Scientist: The target is a DUF3310 domain-containing protein from Gammaproteobacteria.

Target sequence: MVPNALDVQVGGTHYKDCAIQPIEYIHANKLGFAEGNVVKYITRHRQKHGADDVRKVIHYCQLLLELEYGAGKTEGGV

Starting minibinder: SNEELARMIRKVSIIAKEALKHLAEAPENDPEMNLFLEVVFATKSIRELEIAKEAAEELGKGMPRAQRTLLRTLDKVLAKKRAQ

In silico complex, binder last:
Amino acid sequence: MVPNALDVQVGGTHYKDCAIQPIEYIHANKLGFAEGNVVKYITRHRQKHGADDVRKVIHYCQLLLELEYGAGKTEGGV
Amino acid sequence: SNEELARMIRKVSIIAKEALKHLAEAPENDPEMNLFLEVVFATKSIRELEIAKEAAEELGKGMPRAQRTLLRTLDKVLAKKRAQ
Repeated sequence: MVPNALDVQVGGTHYKDCAIQPIEYIHANKLGFAEGNVVKYITRHRQKHGADDVRKVIHYCQLLLELEYGAGKTEGGV
Repeated sequence: SNEELARMIRKVSIIAKEALKHLAEAPENDPEMNLFLEVVFATKSIRELEIAKEAAEELGKGMPRAQRTLLRTLDKVLAKKRAQ
């Protein structure tokens, strides 16, 4: 069952008070999966899952570090 | 190079696994989640999307509802990219 018209908006009802909807920002800046989840969870935590959403932000920041900056580039020298 | 391909497969497989987990935790046919996945996977190349599809086929075997949804999303994004 899909939500009603207000609930089927891009970004859902959790984002009604946002000046810019998270999905709009994610799309316009071509953000990937990890970055997109960071934006999504940091935007909604006060209205939804509180600390659990903040923990998800931390998780996706750590994933982003691993995917883009940590893996395969820890070479210490010769 | 083989190193670059292996890195691509690893990154895309991790993303596919995370997407499956989110879909398994979400309500069935969640339009907000489905749109989010379409948007973020649209940033990937056709090759990356093909890799994501292979990863979803393997990693999603224990999550048939999530697997079905993710494969549908990837096919939709692939179709759009191939039509351009």

Colleague: Every structure here, like every gain, loss or tie, is computed rather than measured.

Scientist: The first step makes binder swaps K11R and M33E. K11 rests on target L67 and pairs with E68, while M33 grazes target K40. What happens?

Colleague: The variant outperforms the start in silico and becomes the parent. R11 trades the E68 pairing for a hydrogen bond to L67's backbone. Binder E33 and E25 gain salt bridges to target K40 and K56, respectively. Matching those lysines plausibly helps, though neither swap is isolated.

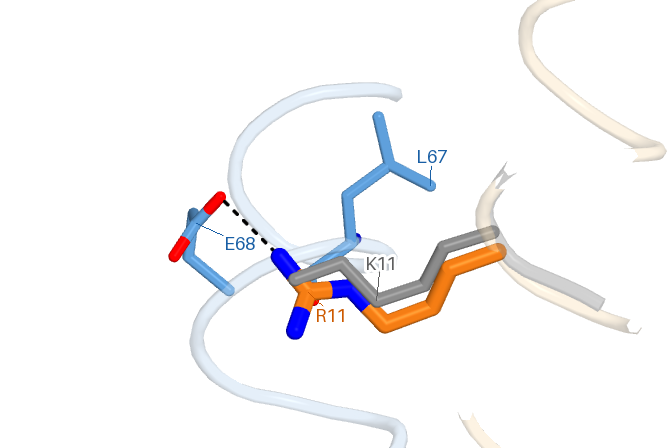
K11R beside target L67 and E68, with the old side chain gray, the new orange and target residues blue. In every panel, a dashed line is a polar contact in that particular model; the text counts only contacts that most of the models share.

Scientist: Next come I14N and V39K. I14 touches target L67, and V39 sits against target I23, I26 and H27.

Colleague: In silico, this underperforms the parent by far. N14 keeps L67 and hydrogen-bonds to target E66, while K39 loses I26. Polar groups probably suit these greasy surfaces poorly.

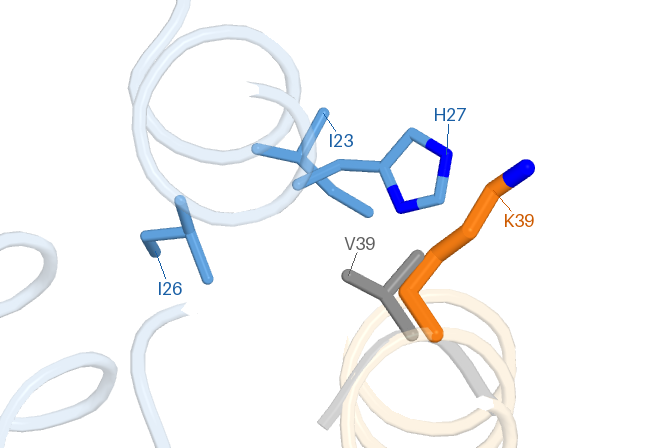
V39K with target I23, I26 and H27.

Scientist: What about L35K and V39L, where both old residues touch target I23?

Colleague: The pair underperforms in silico. K35 has no lasting contact, and L39 misses target I26. Either loss of packing could be responsible.

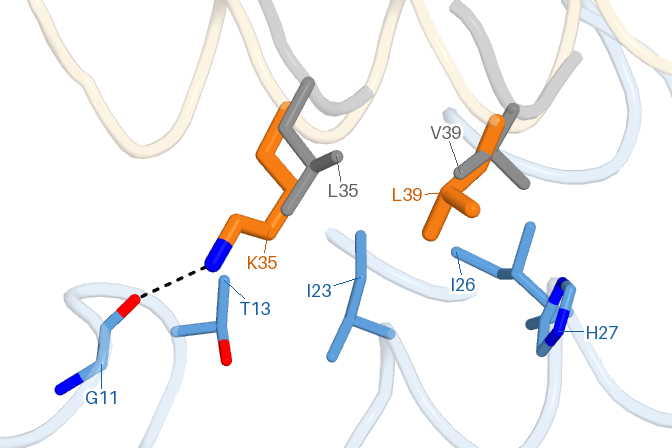
V39L and L35K near target I23, I26 and H27.

Scientist: And R10Y with V40I? R10 forms a salt bridge with target E66, and V40 lies on target G32 and F33.

Colleague: That underperforms heavily in silico. Y10 only hydrogen-bonds to E66, I40 loses G32, and binder V39 leaves target I26. Isoleucine may crowd a close approach to glycine, though the lost charge could also matter.

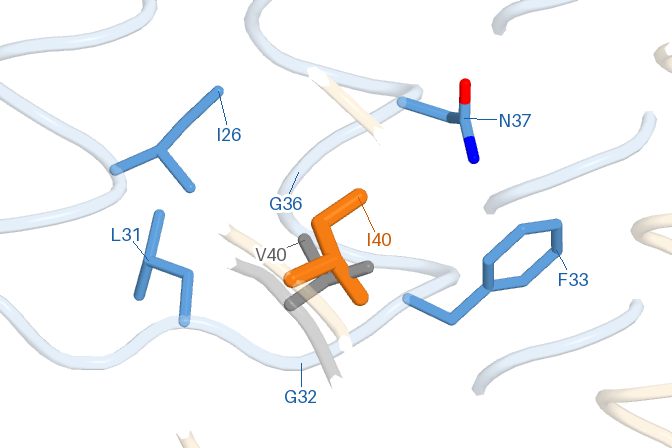
V40I with target I26, G32 and F33.

Scientist: Now F36I and V39T. F36 spans target I23, I26, F33, G36, N37 and K40, adjoining V39's patch.

Colleague: This step underperforms in silico. T39 keeps valine's partners, but I36 reaches only I23, I26 and K40. Isoleucine seems unable to cover the ring's broad footprint.

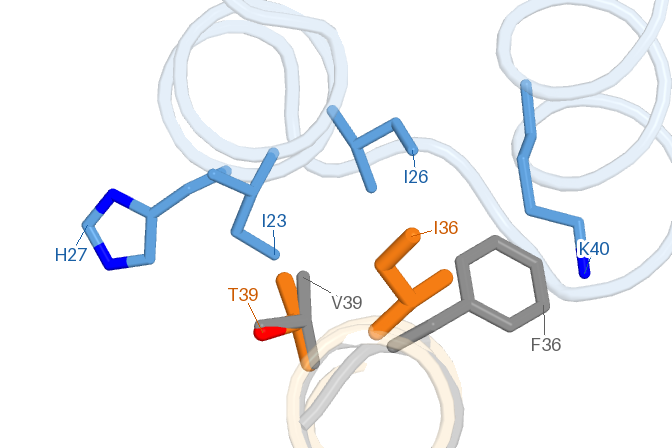
F36I and V39T by target I23, I26, H27 and K40, with the old binder overlaid on the new pose.

Scientist: How do E33R and L37M fare? Binder E33 pairs with target K40, and L37 touches target F33.

Colleague: They underperform the parent in silico. M37 retains its contact, but R33 puts positive charge beside K40, so repulsion is the likely cost.

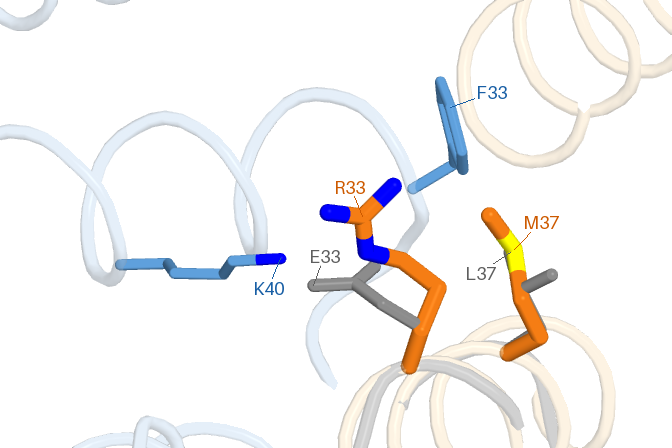
E33R and L37M by target F33 and K40, with the old binder overlaid on the new pose.

Scientist: Take F36Y and V39F, at the two positions sharing target I23 and I26.

Colleague: Together they underperform by a wide margin in silico. Y36 holds only target I26 and K40, and F39 loses I26. The extra bulk may disrupt a snug fit.

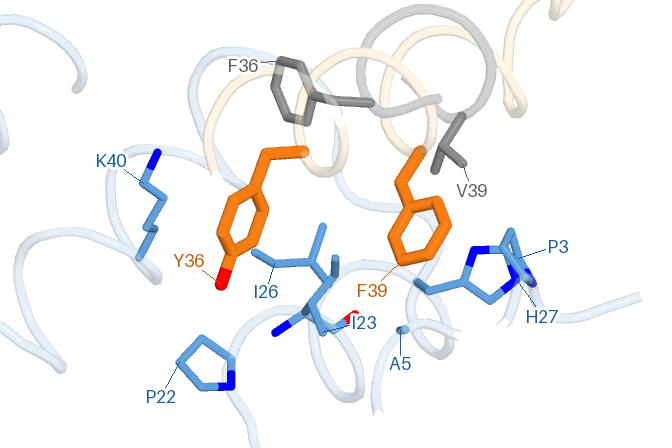
F36Y and V39F near target I23, I26, H27 and K40.

Scientist: Suppose F36Y comes with E18W instead. E18 lies against target F33 and L63 and hydrogen-bonds to H59.

Colleague: The result greatly underperforms in silico. W18 contacts target H59, Y60 and L63 without the hydrogen bond. Y36 loses target F33, G36 and N37, and binder E25 loses its salt bridge. Both tyrosine variants shed those same contacts, suggesting the hydroxyl fits poorly.

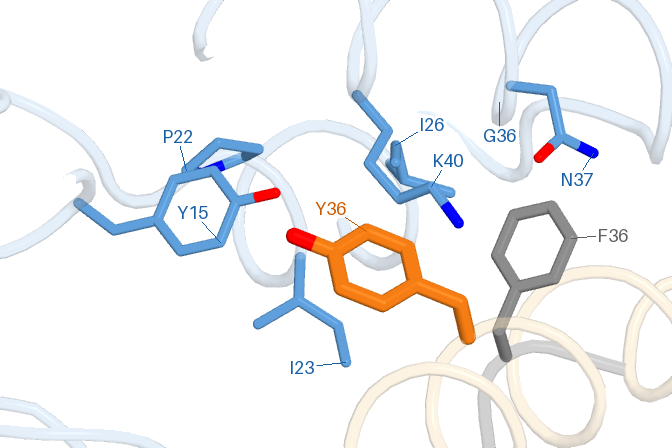
F36Y among target P22, I23, I26, G36, N37 and K40.

Scientist: What of E18F and E33N, replacing the glutamates that meet target H59 and K40?

Colleague: In silico, they underperform sharply. F18 preserves the packing but cannot hydrogen-bond to H59, and N33 reduces the salt bridge to a hydrogen bond. These partners appear to favor carboxylates.

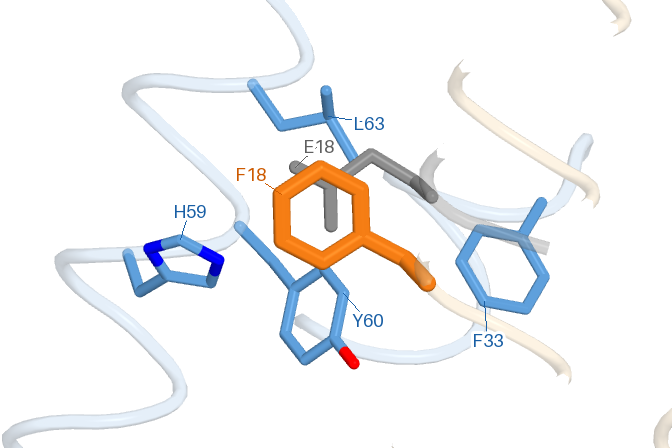
E18F with target F33, H59, Y60 and L63.

Scientist: Then E33P and V39I, changing target K40's partner and the valine on target I23, I26 and H27?

Colleague: This underperforms by far in silico. P33 makes no stable contact, and I39 loses I26. Proline may also strain the second helix, so the cost cannot be assigned to one swap.

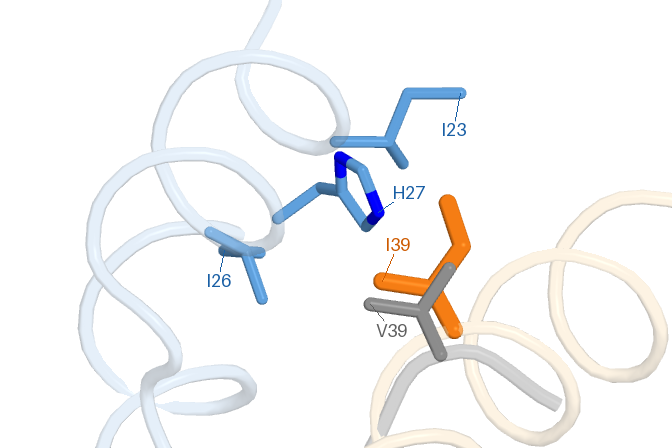
V39I beside target I23, I26 and H27.

Scientist: Consider H22S with F36Q. In the parent, H22 only brushes target N37, K40, Y41 and Y60, while F36 packs broadly.

Colleague: The combination underperforms in silico. S22 just grazes Y60. Q36 keeps target I23 and I26 and hydrogen-bonds to N37, while binder V39 loses I26. One new bond probably cannot replace the ring's packing.

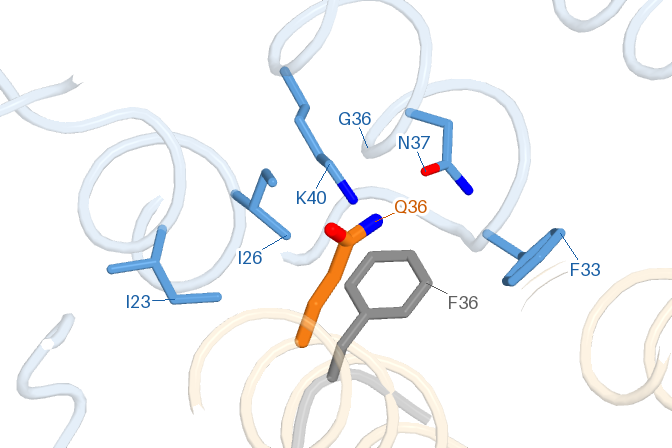
F36Q among target I23, I26, F33, G36, N37 and K40.

Scientist: And R11M with I14V? Both old residues lean on target L67, with R11 also bonding to its backbone.

Colleague: That step underperforms in silico. M11 keeps the packing without the bond, and V14 merely skims target L63. A looser hold around L67 may explain it.

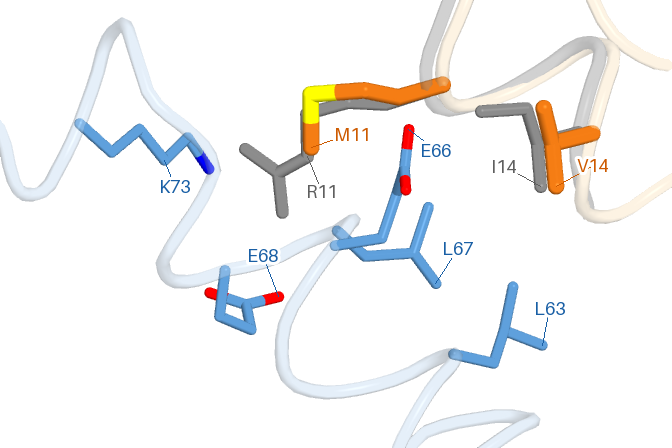
I14V and R11M near target L63 and L67.

Scientist: Now H22E and T43V. H22 has its glancing contacts, and T43 rests on target K30.

Colleague: This outperforms the parent in silico, and both swaps carry forward. E22 packs against and hydrogen-bonds to target Y41 and Y60, and forms a salt bridge with K56. V43 stays on K30, and binder E32 gains a hydrogen bond to target Y15. A carboxylate suits two hydroxyls and a lysine, making E22 the likelier contributor, though it is not isolated.

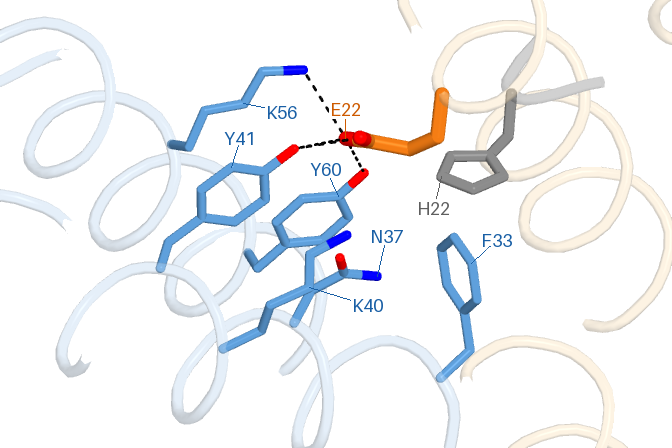
H22E with target Y41, K56 and Y60.

Scientist: From that parent, what do A19L and K80M do? A19 touches target F33, while K80 has no consistent partner.

Colleague: They underperform severely in silico. L19 still meets F33 and M80 stays unengaged, but binder L37 loses F33 and binder E32 loses target Y15. Leucine may wedge the surfaces apart.

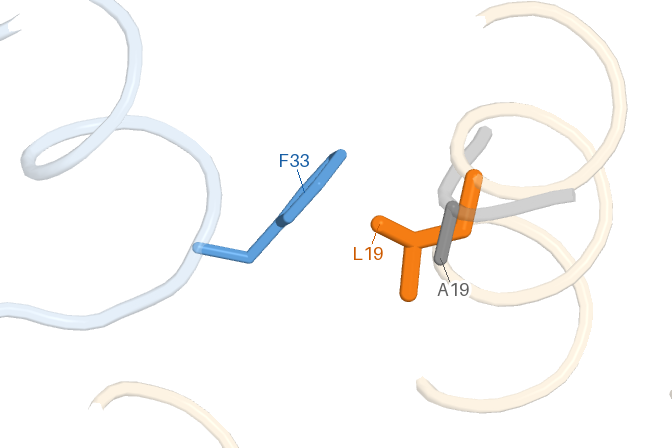
A19L against target F33.

Scientist: Next are E18P and E32L. E18 meets target F33 and H59, and E32 meets target Y15.

Colleague: In silico, the pair underperforms. P18 keeps only F33, L32 disengages, and binder F36 loses target I23. Binder I14 and E22 gain contacts, apparently too little to offset the lost hydrogen bonds or a proline within a helix.

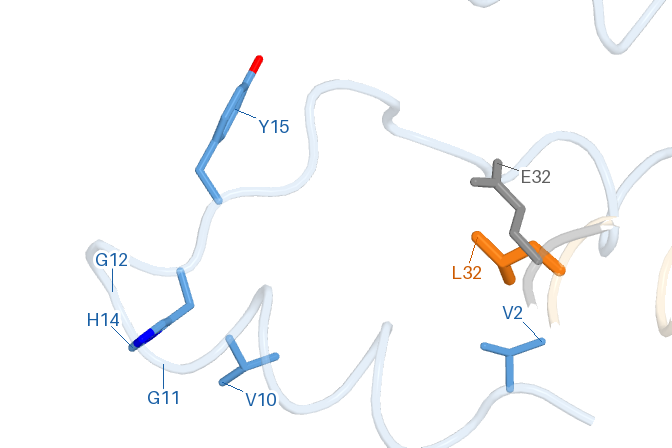
E32L near target G11 and Y15.

Scientist: How about I14V and A19S, whose old side chains touch target L67 and F33, respectively?

Colleague: The variant roughly ties in silico, so the parent stays. Both contacts persist. Binder E32 loses its bond to target Y15, while binder R11 regains the backbone bond to L67, absent in this parent. Serine is presumably small enough to fit.

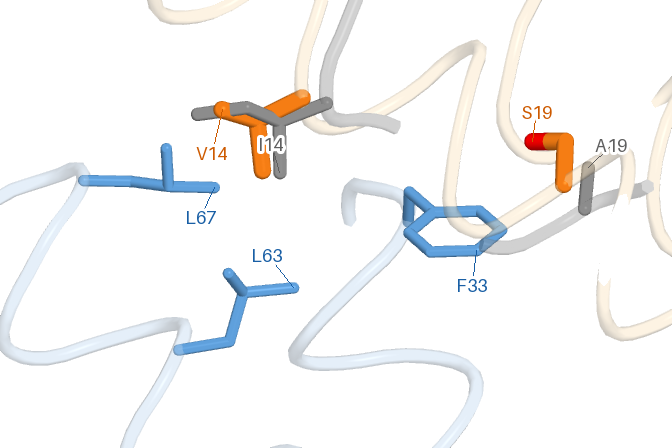
I14V and A19S with target F33, L63 and L67.

Scientist: And E32D with F41V? E32 packs and hydrogen-bonds at target Y15, and F41 hardly reaches target F33.

Colleague: It comes out about level in silico and is not kept. D32 shifts to target G11, V41 has no regular contact, and binder V39 loses target I26. Binder E18 gains target L63, and binder E33 pairs with target R44, which may compensate.

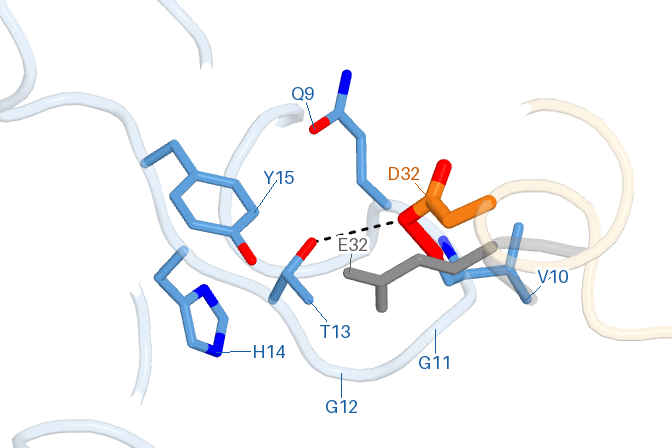
E32D beside target G11 and Y15.

Scientist: What about E22R and V39Q? E22 engages target Y41, Y60 and K56, and V39 covers target I23, I26 and H27.

Colleague: They underperform the parent greatly in silico. R22 still bonds to Y60 but loses Y41 and brings like charge to K56. Q39 retains only I23, which binder F36 loses. Repulsion and poorer packing probably both contribute.

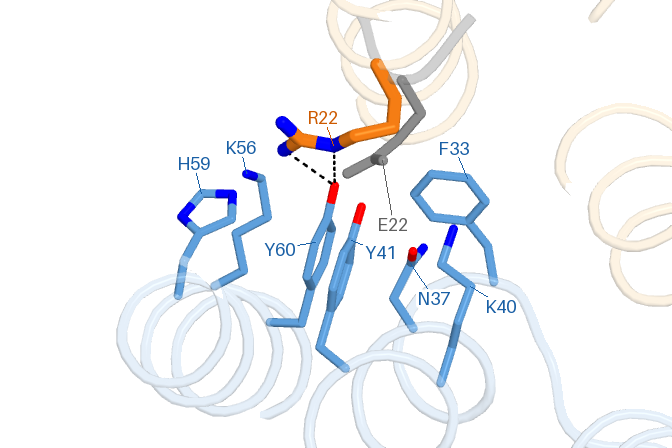
E22R with target Y41, K56 and Y60.

Scientist: Which design is best overall?

Colleague: The one carrying K11R, H22E, M33E and T43V. It far outperforms the start in silico, and its interface is confidently predicted.

Final sequence: SNEELARMIRRVSIIAKEALKELAEAPENDPEENLFLEVVFAVKSIRELEIAKEAAEELGKGMPRAQRTLLRTLDKVLAKKRAQ

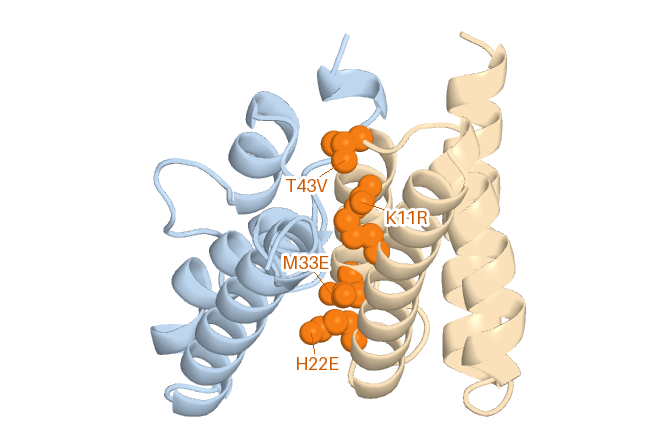
The final complex, with the target pale blue, the binder pale orange and changed side chains as orange spheres.

Scientist: So what does this target want from a binder?

Colleague: The predictions favor two helices with a closely fitted hydrophobic center. Binder F36 and V39, alongside L35, cover the patch around target I23 and I26. Binder I15, L37, V40 and a small residue at 19 surround target F33, while binder R11 and I14 meet target L67, and V43 meets target K30.

Around that center, they favor glutamates: binder E18 for target H59, E22 for target Y41, Y60 and K56, E25 for K56, and E33 for target K40. Binder positions 32 and 41 look more tolerant.

Since the swaps came in pairs, the individual cautions are inferences. The predictions argue against positive charge at binder 22 or 33, aromatics at 18, proline in the interface helices, extra bulk at 19 or 40, and replacing F36 or V39.